Client: The target is the mRNA-degrading endonuclease toxin of a Streptosporangiaceae MazEF toxin-antitoxin module.

Target sequence: MSPGDVWIVKHPVYGSEQVVLLSGALYNRQARVVFAAPVRTLVDSQGYSVPLSRGGYAAIDSMRMLAREDLIEQAGRLEEMDVTQIKIVLSVIFDLDID

Starting nanobody, numbered sequentially: QVQLVESGGGPVEAGGSLRLSCAASGRISKNILLAWFRQAPGKEREFLSVLHWPNGINSIADSVKGRFTMSRDPAKITVYLQMNGLKPEDTAVYYCAAKDLRGFGGVINFKNFDDWGQGTQVTVSS

Predicted complex (target, then binder):
Amino acid sequence: MSPGDVWIVKHPVYGSEQVVLLSGALYNRQARVVFAAPVRTLVDSQGYSVPLSRGGYAAIDSMRMLAREDLIEQAGRLEEMDVTQIKIVLSVIFDLDID
Amino acid sequence: QVQLVESGGGPVEAGGSLRLSCAASGRISKNILLAWFRQAPGKEREFLSVLHWPNGINSIADSVKGRFTMSRDPAKITVYLQMNGLKPEDTAVYYCAAKDLRGFGGVINFKNFDDWGQGTQVTVSS
């Protein structure tokens, strides 16, 4: 499980939803939980979203923690350019400058 | 408003190397994307690479992966395109482009860059 992997996951309100994984592969191998952003059809102009080549938007600032058992099935993987955009948005949200 | 100046182009023999530079100046926020594109005669502009200035996170297009690398000078807003193993089909005008991310609330998009340099010619002879 790597950042950019797309999954169908359990959701307590909607039954299921599509998410993109954000947390790193080494972390995901050992962790009980993973971090993911929902894939949305509408963009929030005040949020922090990444348009995806496969369609939709990854709403990065709506990321949440998921238990591994909530991951139902993998629905694909983002192109590397989309993953790069996600990393850039994450770095902005968390203030991860090299300075 | 960002001003971009490319340099380092010129003639080179096939198999050779060049390093292009792009210096950004003017009214610049640190939160900026810098990118390289190229355009060969009669062809559409082709995306090559993008870099986020503050942290150096970058990506390279598959068509040139393994031969081209993008980097930055951390002391000033300058990015480089290192081009190795050059082929005649790499002959093009190479452009630097920038997108200011200051105050974004919404969407990062690699398709729409706001500022462009005038380009530098790379000519690869066989």

Consultant: Every structure and outcome here is predicted, and none is measured.

Client: The binder's N58 grazes target T84, and its F110, in CDR3, rests against the target's helical M81, T84, Q85 and I88. Suppose N58H and F110W are present. Is predicted binding poorer?

Consultant: No, about as good as before, so the starting design remains the incumbent. H58 still grazes target T84. W110 keeps target M81 and Q85 and hydrogen-bonds to the latter, perhaps offsetting the lost packing.

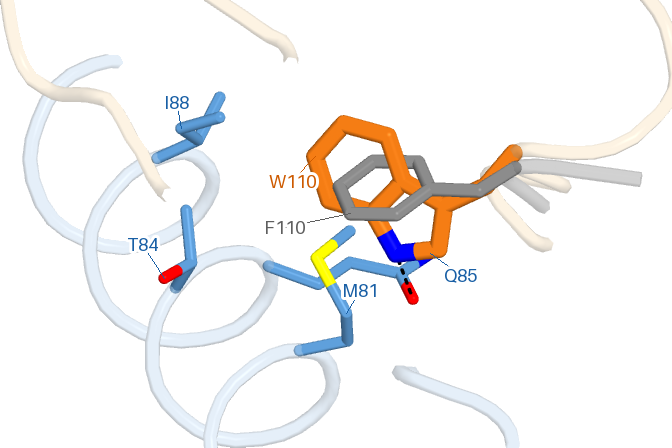
F110W beside target M81, T84, Q85 and I88, with the old side chain gray, the new orange and target residues blue. In every panel, a dashed line is a polar contact in that particular model; some don't hold up in repeat predictions, and the text doesn't count them.

Client: In CDR3, I108 touches target V89, while F110 covers the helix. How does the I108Y, F110N variant stack up against the incumbent?

Consultant: Behind it in predicted binding, and neither substitution is kept. No reliable pose emerges, though a small polar asparagine plausibly suits target M81 and I88 poorly.

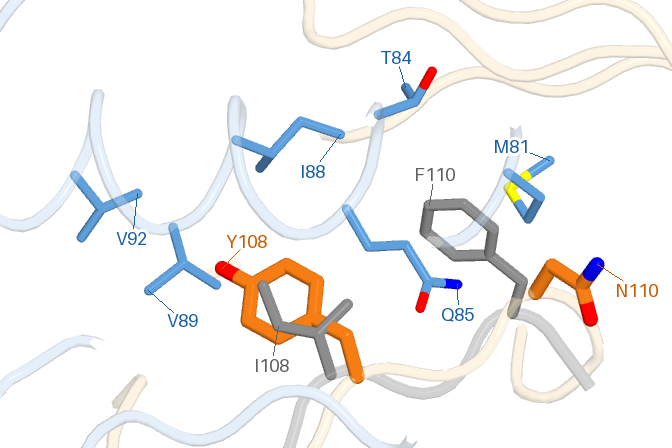
I108Y and F110N with target M81, Q85, I88 and V89.

Client: I57 in CDR2 lies against target K87 and I88, and G105 in CDR3 skims target S45 and G47. What is the expected affinity change with I57W and G105N?

Consultant: A decrease, so the incumbent stays. The binder's placement is uncertain. Tryptophan may be too bulky there, but either substitution could be responsible.

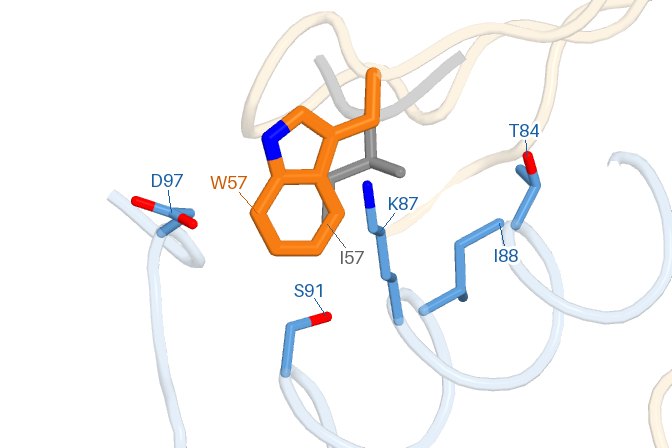
I57W with target T84, K87, I88 and S91.

Client: Binder G105 skims that target loop, and I108 meets target V89. Is the G105P, I108Y variant predicted to be stronger or weaker?

Consultant: Stronger, and it becomes the incumbent. P105 settles against target Q46 and Y48. Y108 touches target Y48 and V89 and pairs its backbone with target S49, while binder G103 gains a backbone hydrogen bond to target Y48. Proline may stiffen CDR3 while tyrosine bridges the target's loop and helix, but their contributions cannot be separated.

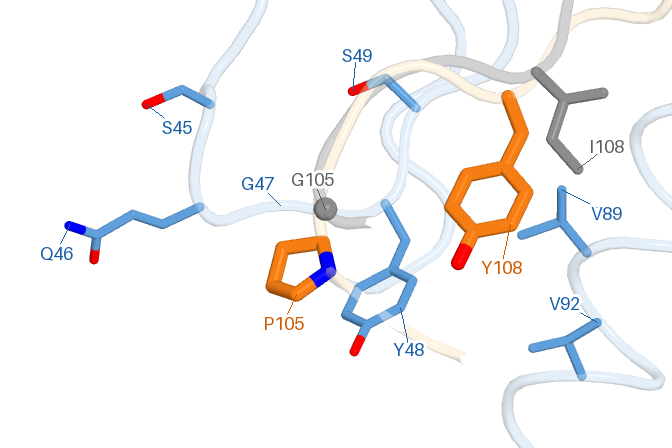
G105P and I108Y with target Q46, Y48, S49 and V89.

Client: P54 in CDR2 now only brushes target D97 and I98, and binder F110 still covers the helix. Do P54I and F110L give better predicted affinity?

Consultant: No, poorer, and both are dropped. I54 contacts target D97 and pairs backbones with target I98, but L110 loses target T84 and I88. Losing the aromatic ring's reach probably outweighs the gains.

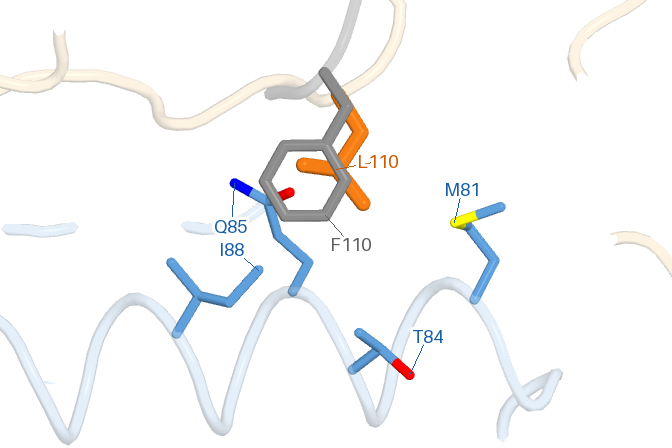
F110L with target M81, T84, Q85 and I88.

Client: H52 in CDR2 touches target I88 and hydrogen-bonds to target S91, while P54 brushes target D97 and I98. Can you tell me how binding shifts, if at all, with H52R and P54R?

Consultant: It is predicted to shift downward, so the incumbent holds. Both arginines form salt bridges with target D97, and R54 also reaches target D95, so the contacts do not explain the loss. R52 may pay for holding a charge beside the target's hydrophobic I88.

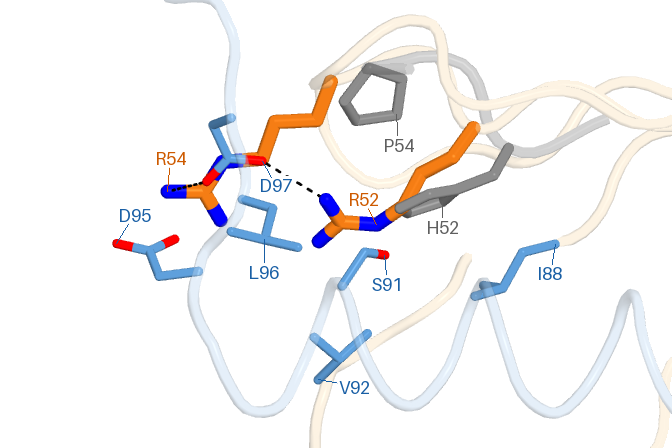
H52R and P54R with target I88, S91, D95 and D97.

Client: N31 in CDR1 scarcely reaches target V92, and V107 in CDR3 nestles among target V43, P51 and Y57. Suppose N31V and V107E are present. Is this a poorer binder?

Consultant: Yes, far poorer by prediction, and it is set aside. It has no dependable pose. The likeliest cause is a charged glutamate in valine's hydrophobic niche, though N31V may contribute.

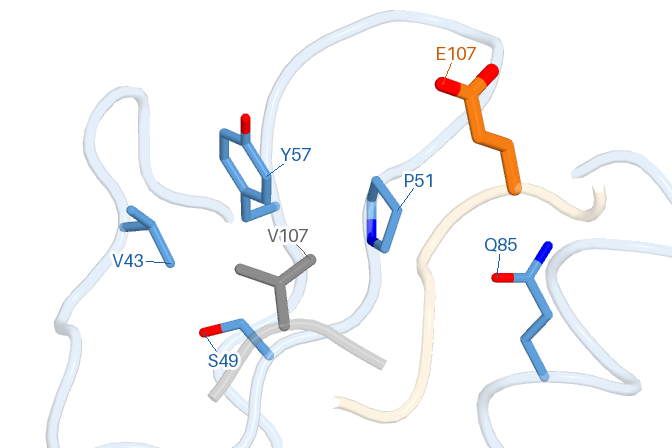
V107E laid onto the earlier design's pose, with target V43, P51 and Y57.

Client: Binder I57 touches target K87 and I88, and G103 has its backbone bond to target Y48. How does the I57L, G103R variant stack up?

Consultant: Behind the incumbent in modelled binding, so it is dropped. L57 keeps both contacts, whereas R103 makes no lasting one. The CDR3 loop may need glycine's backbone freedom here.

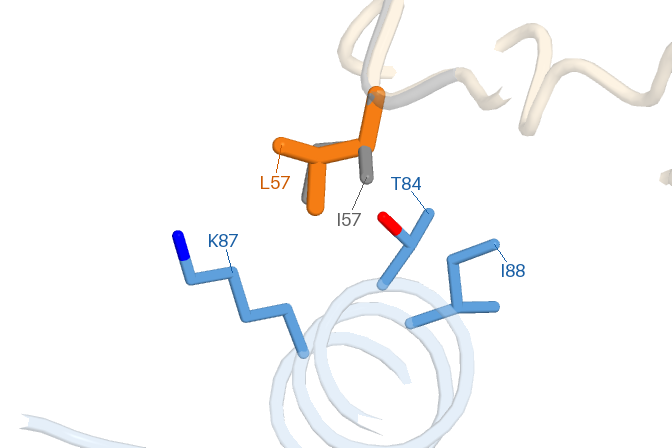
I57L with target T84, K87 and I88.

Client: L33 in CDR1 meets target I88, and S59 in CDR2 meets target M81 and T84. What affinity change is expected from L33Y and S59N?

Consultant: A large decrease, leaving the incumbent in place. No convincing pose appears. Both side chains grow, so either might crowd the target helix.

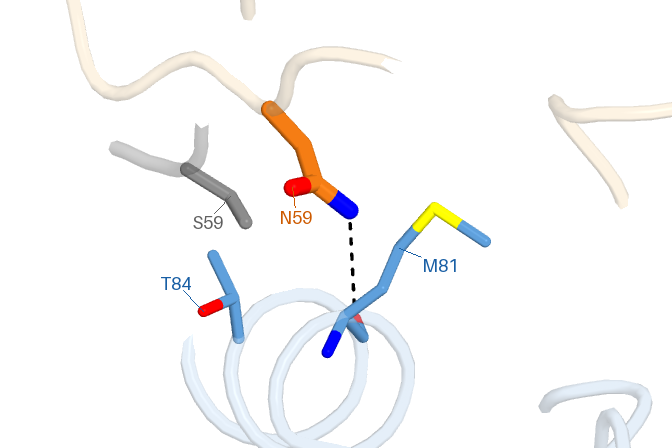
S59N with target M81 and T84.

Client: Binder P54 brushes target D97 and I98, and G106 pairs its backbone with target G47 and S49. Is the P54F, G106A variant stronger or weaker?

Consultant: Far weaker, as computed, and it is discarded. With no trustworthy pose, I can only infer that an added methyl may disturb the close backbone pairing. Phenylalanine could also hurt.

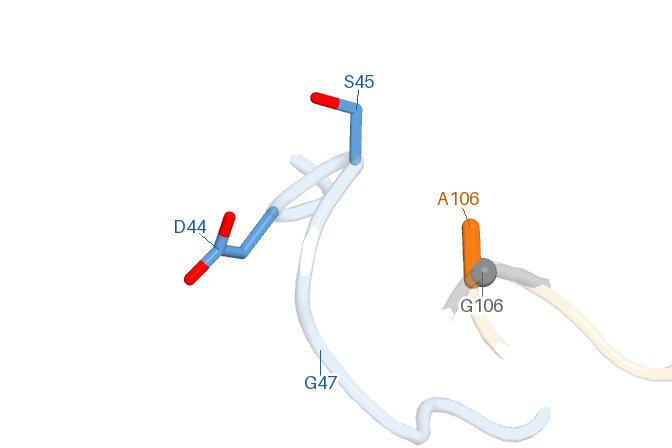
G106A with target D44, S45 and G47.

Client: In CDR3, L101 lightly touches target I88 and V92, and G103 bonds to target Y48. Do L101M and G103D give better affinity?

Consultant: No, poorer predicted affinity, so neither stays. M101 rests on target V92, but D103 loses the bond. Opposite charges at 103 now accompany the same loss, suggesting that removing glycine is what matters.

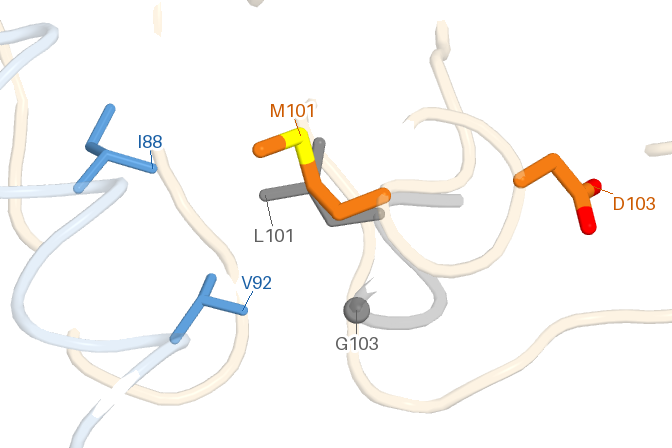
L101M and G103D with target I88 and V92.

Client: Binder N58 grazes target T84, while Y108 spans target Y48 and V89 and bonds to target S49. How does binding shift, if at all, with N58G and Y108A?

Consultant: Downward in the predictions, and the incumbent stands. G58 still grazes target T84. A108 keeps the backbone bond but loses the packing, which suggests that the ring itself contributes.

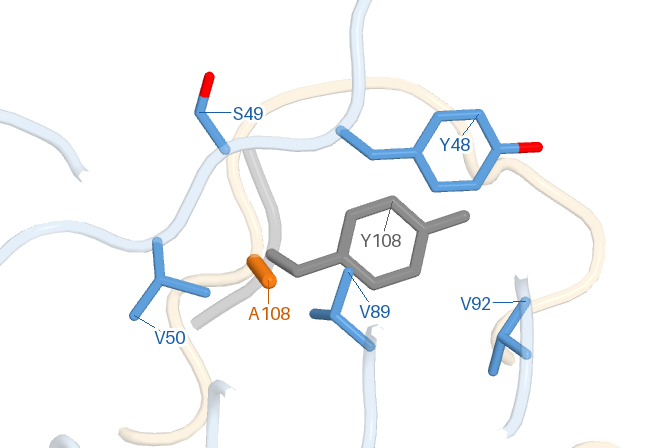
Y108A with target Y48, S49 and V89.

Client: Binder H52 contacts target I88 and S91, and Y108 contacts target Y48, S49 and V89. Suppose H52I and Y108Q are present. Is predicted binding poorer?

Consultant: Yes, far poorer, and neither is adopted. The pose is unresolved. Glutamine lacks tyrosine's flat packing surface, and isoleucine's branching near the backbone may fit badly, but the two effects are confounded.

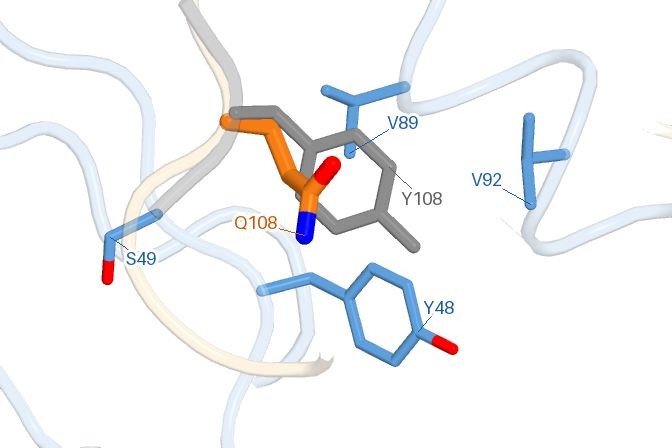
Y108Q with target Y48, S49, V89 and V92.

Client: Binder P54 has only slight contact with target D97 and I98, as does L101 with target I88 and V92. How does the P54R, L101Y variant stack up?

Consultant: Ahead in predicted binding, making it the incumbent. R54 forms salt bridges with target D95 and D97 and hydrogen-bonds to the target backbone at D95 and L96. Y101 has no steady contact, although binder Y108 gains a backbone bond to target Q85. Charge pairing is the likely benefit, which casts suspicion on H52R in the earlier double-arginine variant.

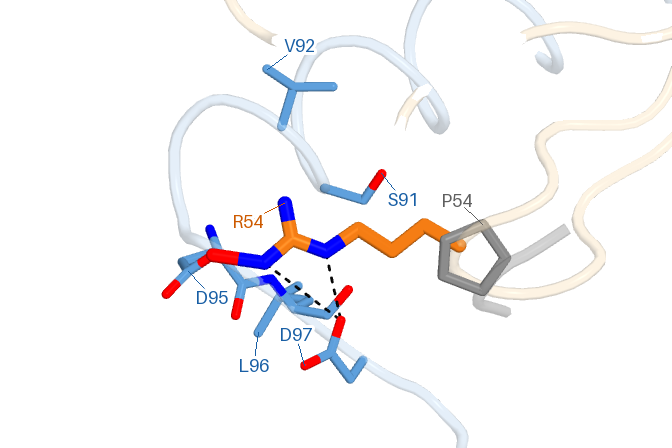
P54R with target D95, L96 and D97.

Client: Binder H52 now leans on target I88, and N109 in CDR3 on target P51. What is the expected affinity change with H52L and N109S?

Consultant: An increase, and both are carried forward. Each keeps its partner. Binder N31, R54 and N55 gain contacts with target V92, S91 and L96 respectively, while binder I57 leaves target I88 and binder R72 loses a salt bridge to target D99. Leucine's shape and nonpolar character may suit target I88, but serine could share the credit.

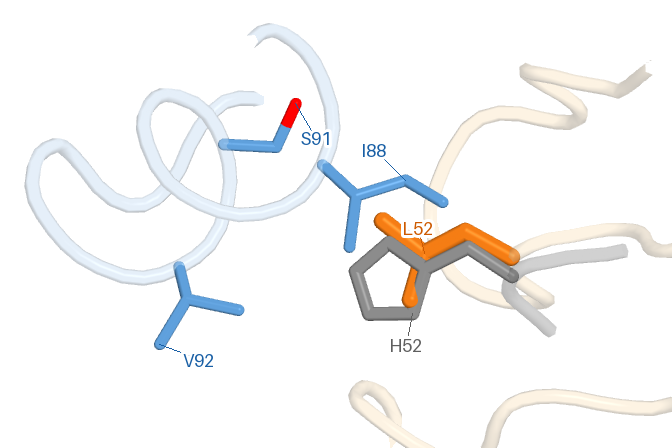
H52L with target I88, S91 and V92.

Client: In CDR3, P105 sits against target Q46, G47 and Y48, while F113 has no steady partner. Is the P105S, F113Y variant stronger or weaker?

Consultant: Weaker by prediction, so the incumbent remains. The pose shifts, with S105 making a backbone hydrogen bond to target Q85 and Y113 still unengaged. Binder G103 and G106 lose their bonds to target Y48 and G47, suggesting that proline helps hold CDR3 in register.

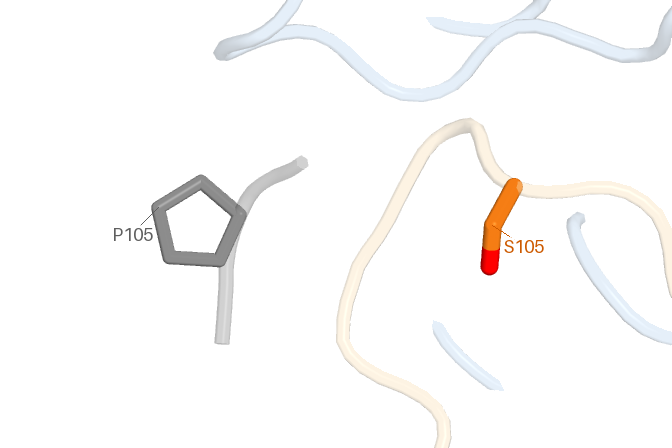
P105S, with the old binder laid onto the new pose and no target residue close enough to draw.

Client: Which design is best overall?

Consultant: The one carrying H52L, P54R, L101Y, G105P, I108Y and N109S. Its predicted binding is far better than the starting design's, and its interface is modelled with confidence. In this complex, binder Y101 does engage, hydrogen-bonding to target Q85 and touching target I88.

Final sequence: QVQLVESGGGPVEAGGSLRLSCAASGRISKNILLAWFRQAPGKEREFLSVLLWRNGINSIADSVKGRFTMSRDPAKITVYLQMNGLKPEDTAVYYCAAKDYRGFPGVYSFKNFDDWGQGTQVTVSS

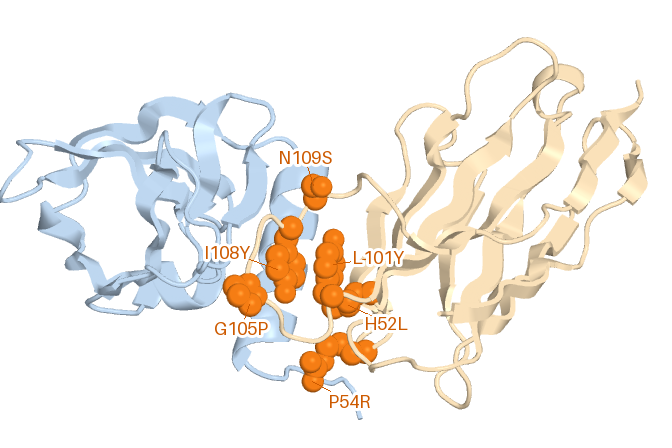
The final complex, with the target pale blue, the binder pale orange and side chains that differ from the start as orange spheres.

Client: What does this target want from a binder?

Consultant: The substitutions come in pairs, so individual preferences are inferred. Along the target's loop and strand from V43 to P51, the predictions favor a precisely shaped CDR3: glycines at 103 and 106 for backbone hydrogen bonds, proline at 105, hydrophobic valine at 107 and tyrosine at 108. Against the target helix, they favor an aromatic residue at binder position 110 and leucine at 52. Near the target's acidic D95 and D97, they favor arginine at binder position 54. They argue against charge at binder positions 52 and 107, extra bulk at 33 and 59, replacing either glycine, and removing the rings at 105, 108 or 110.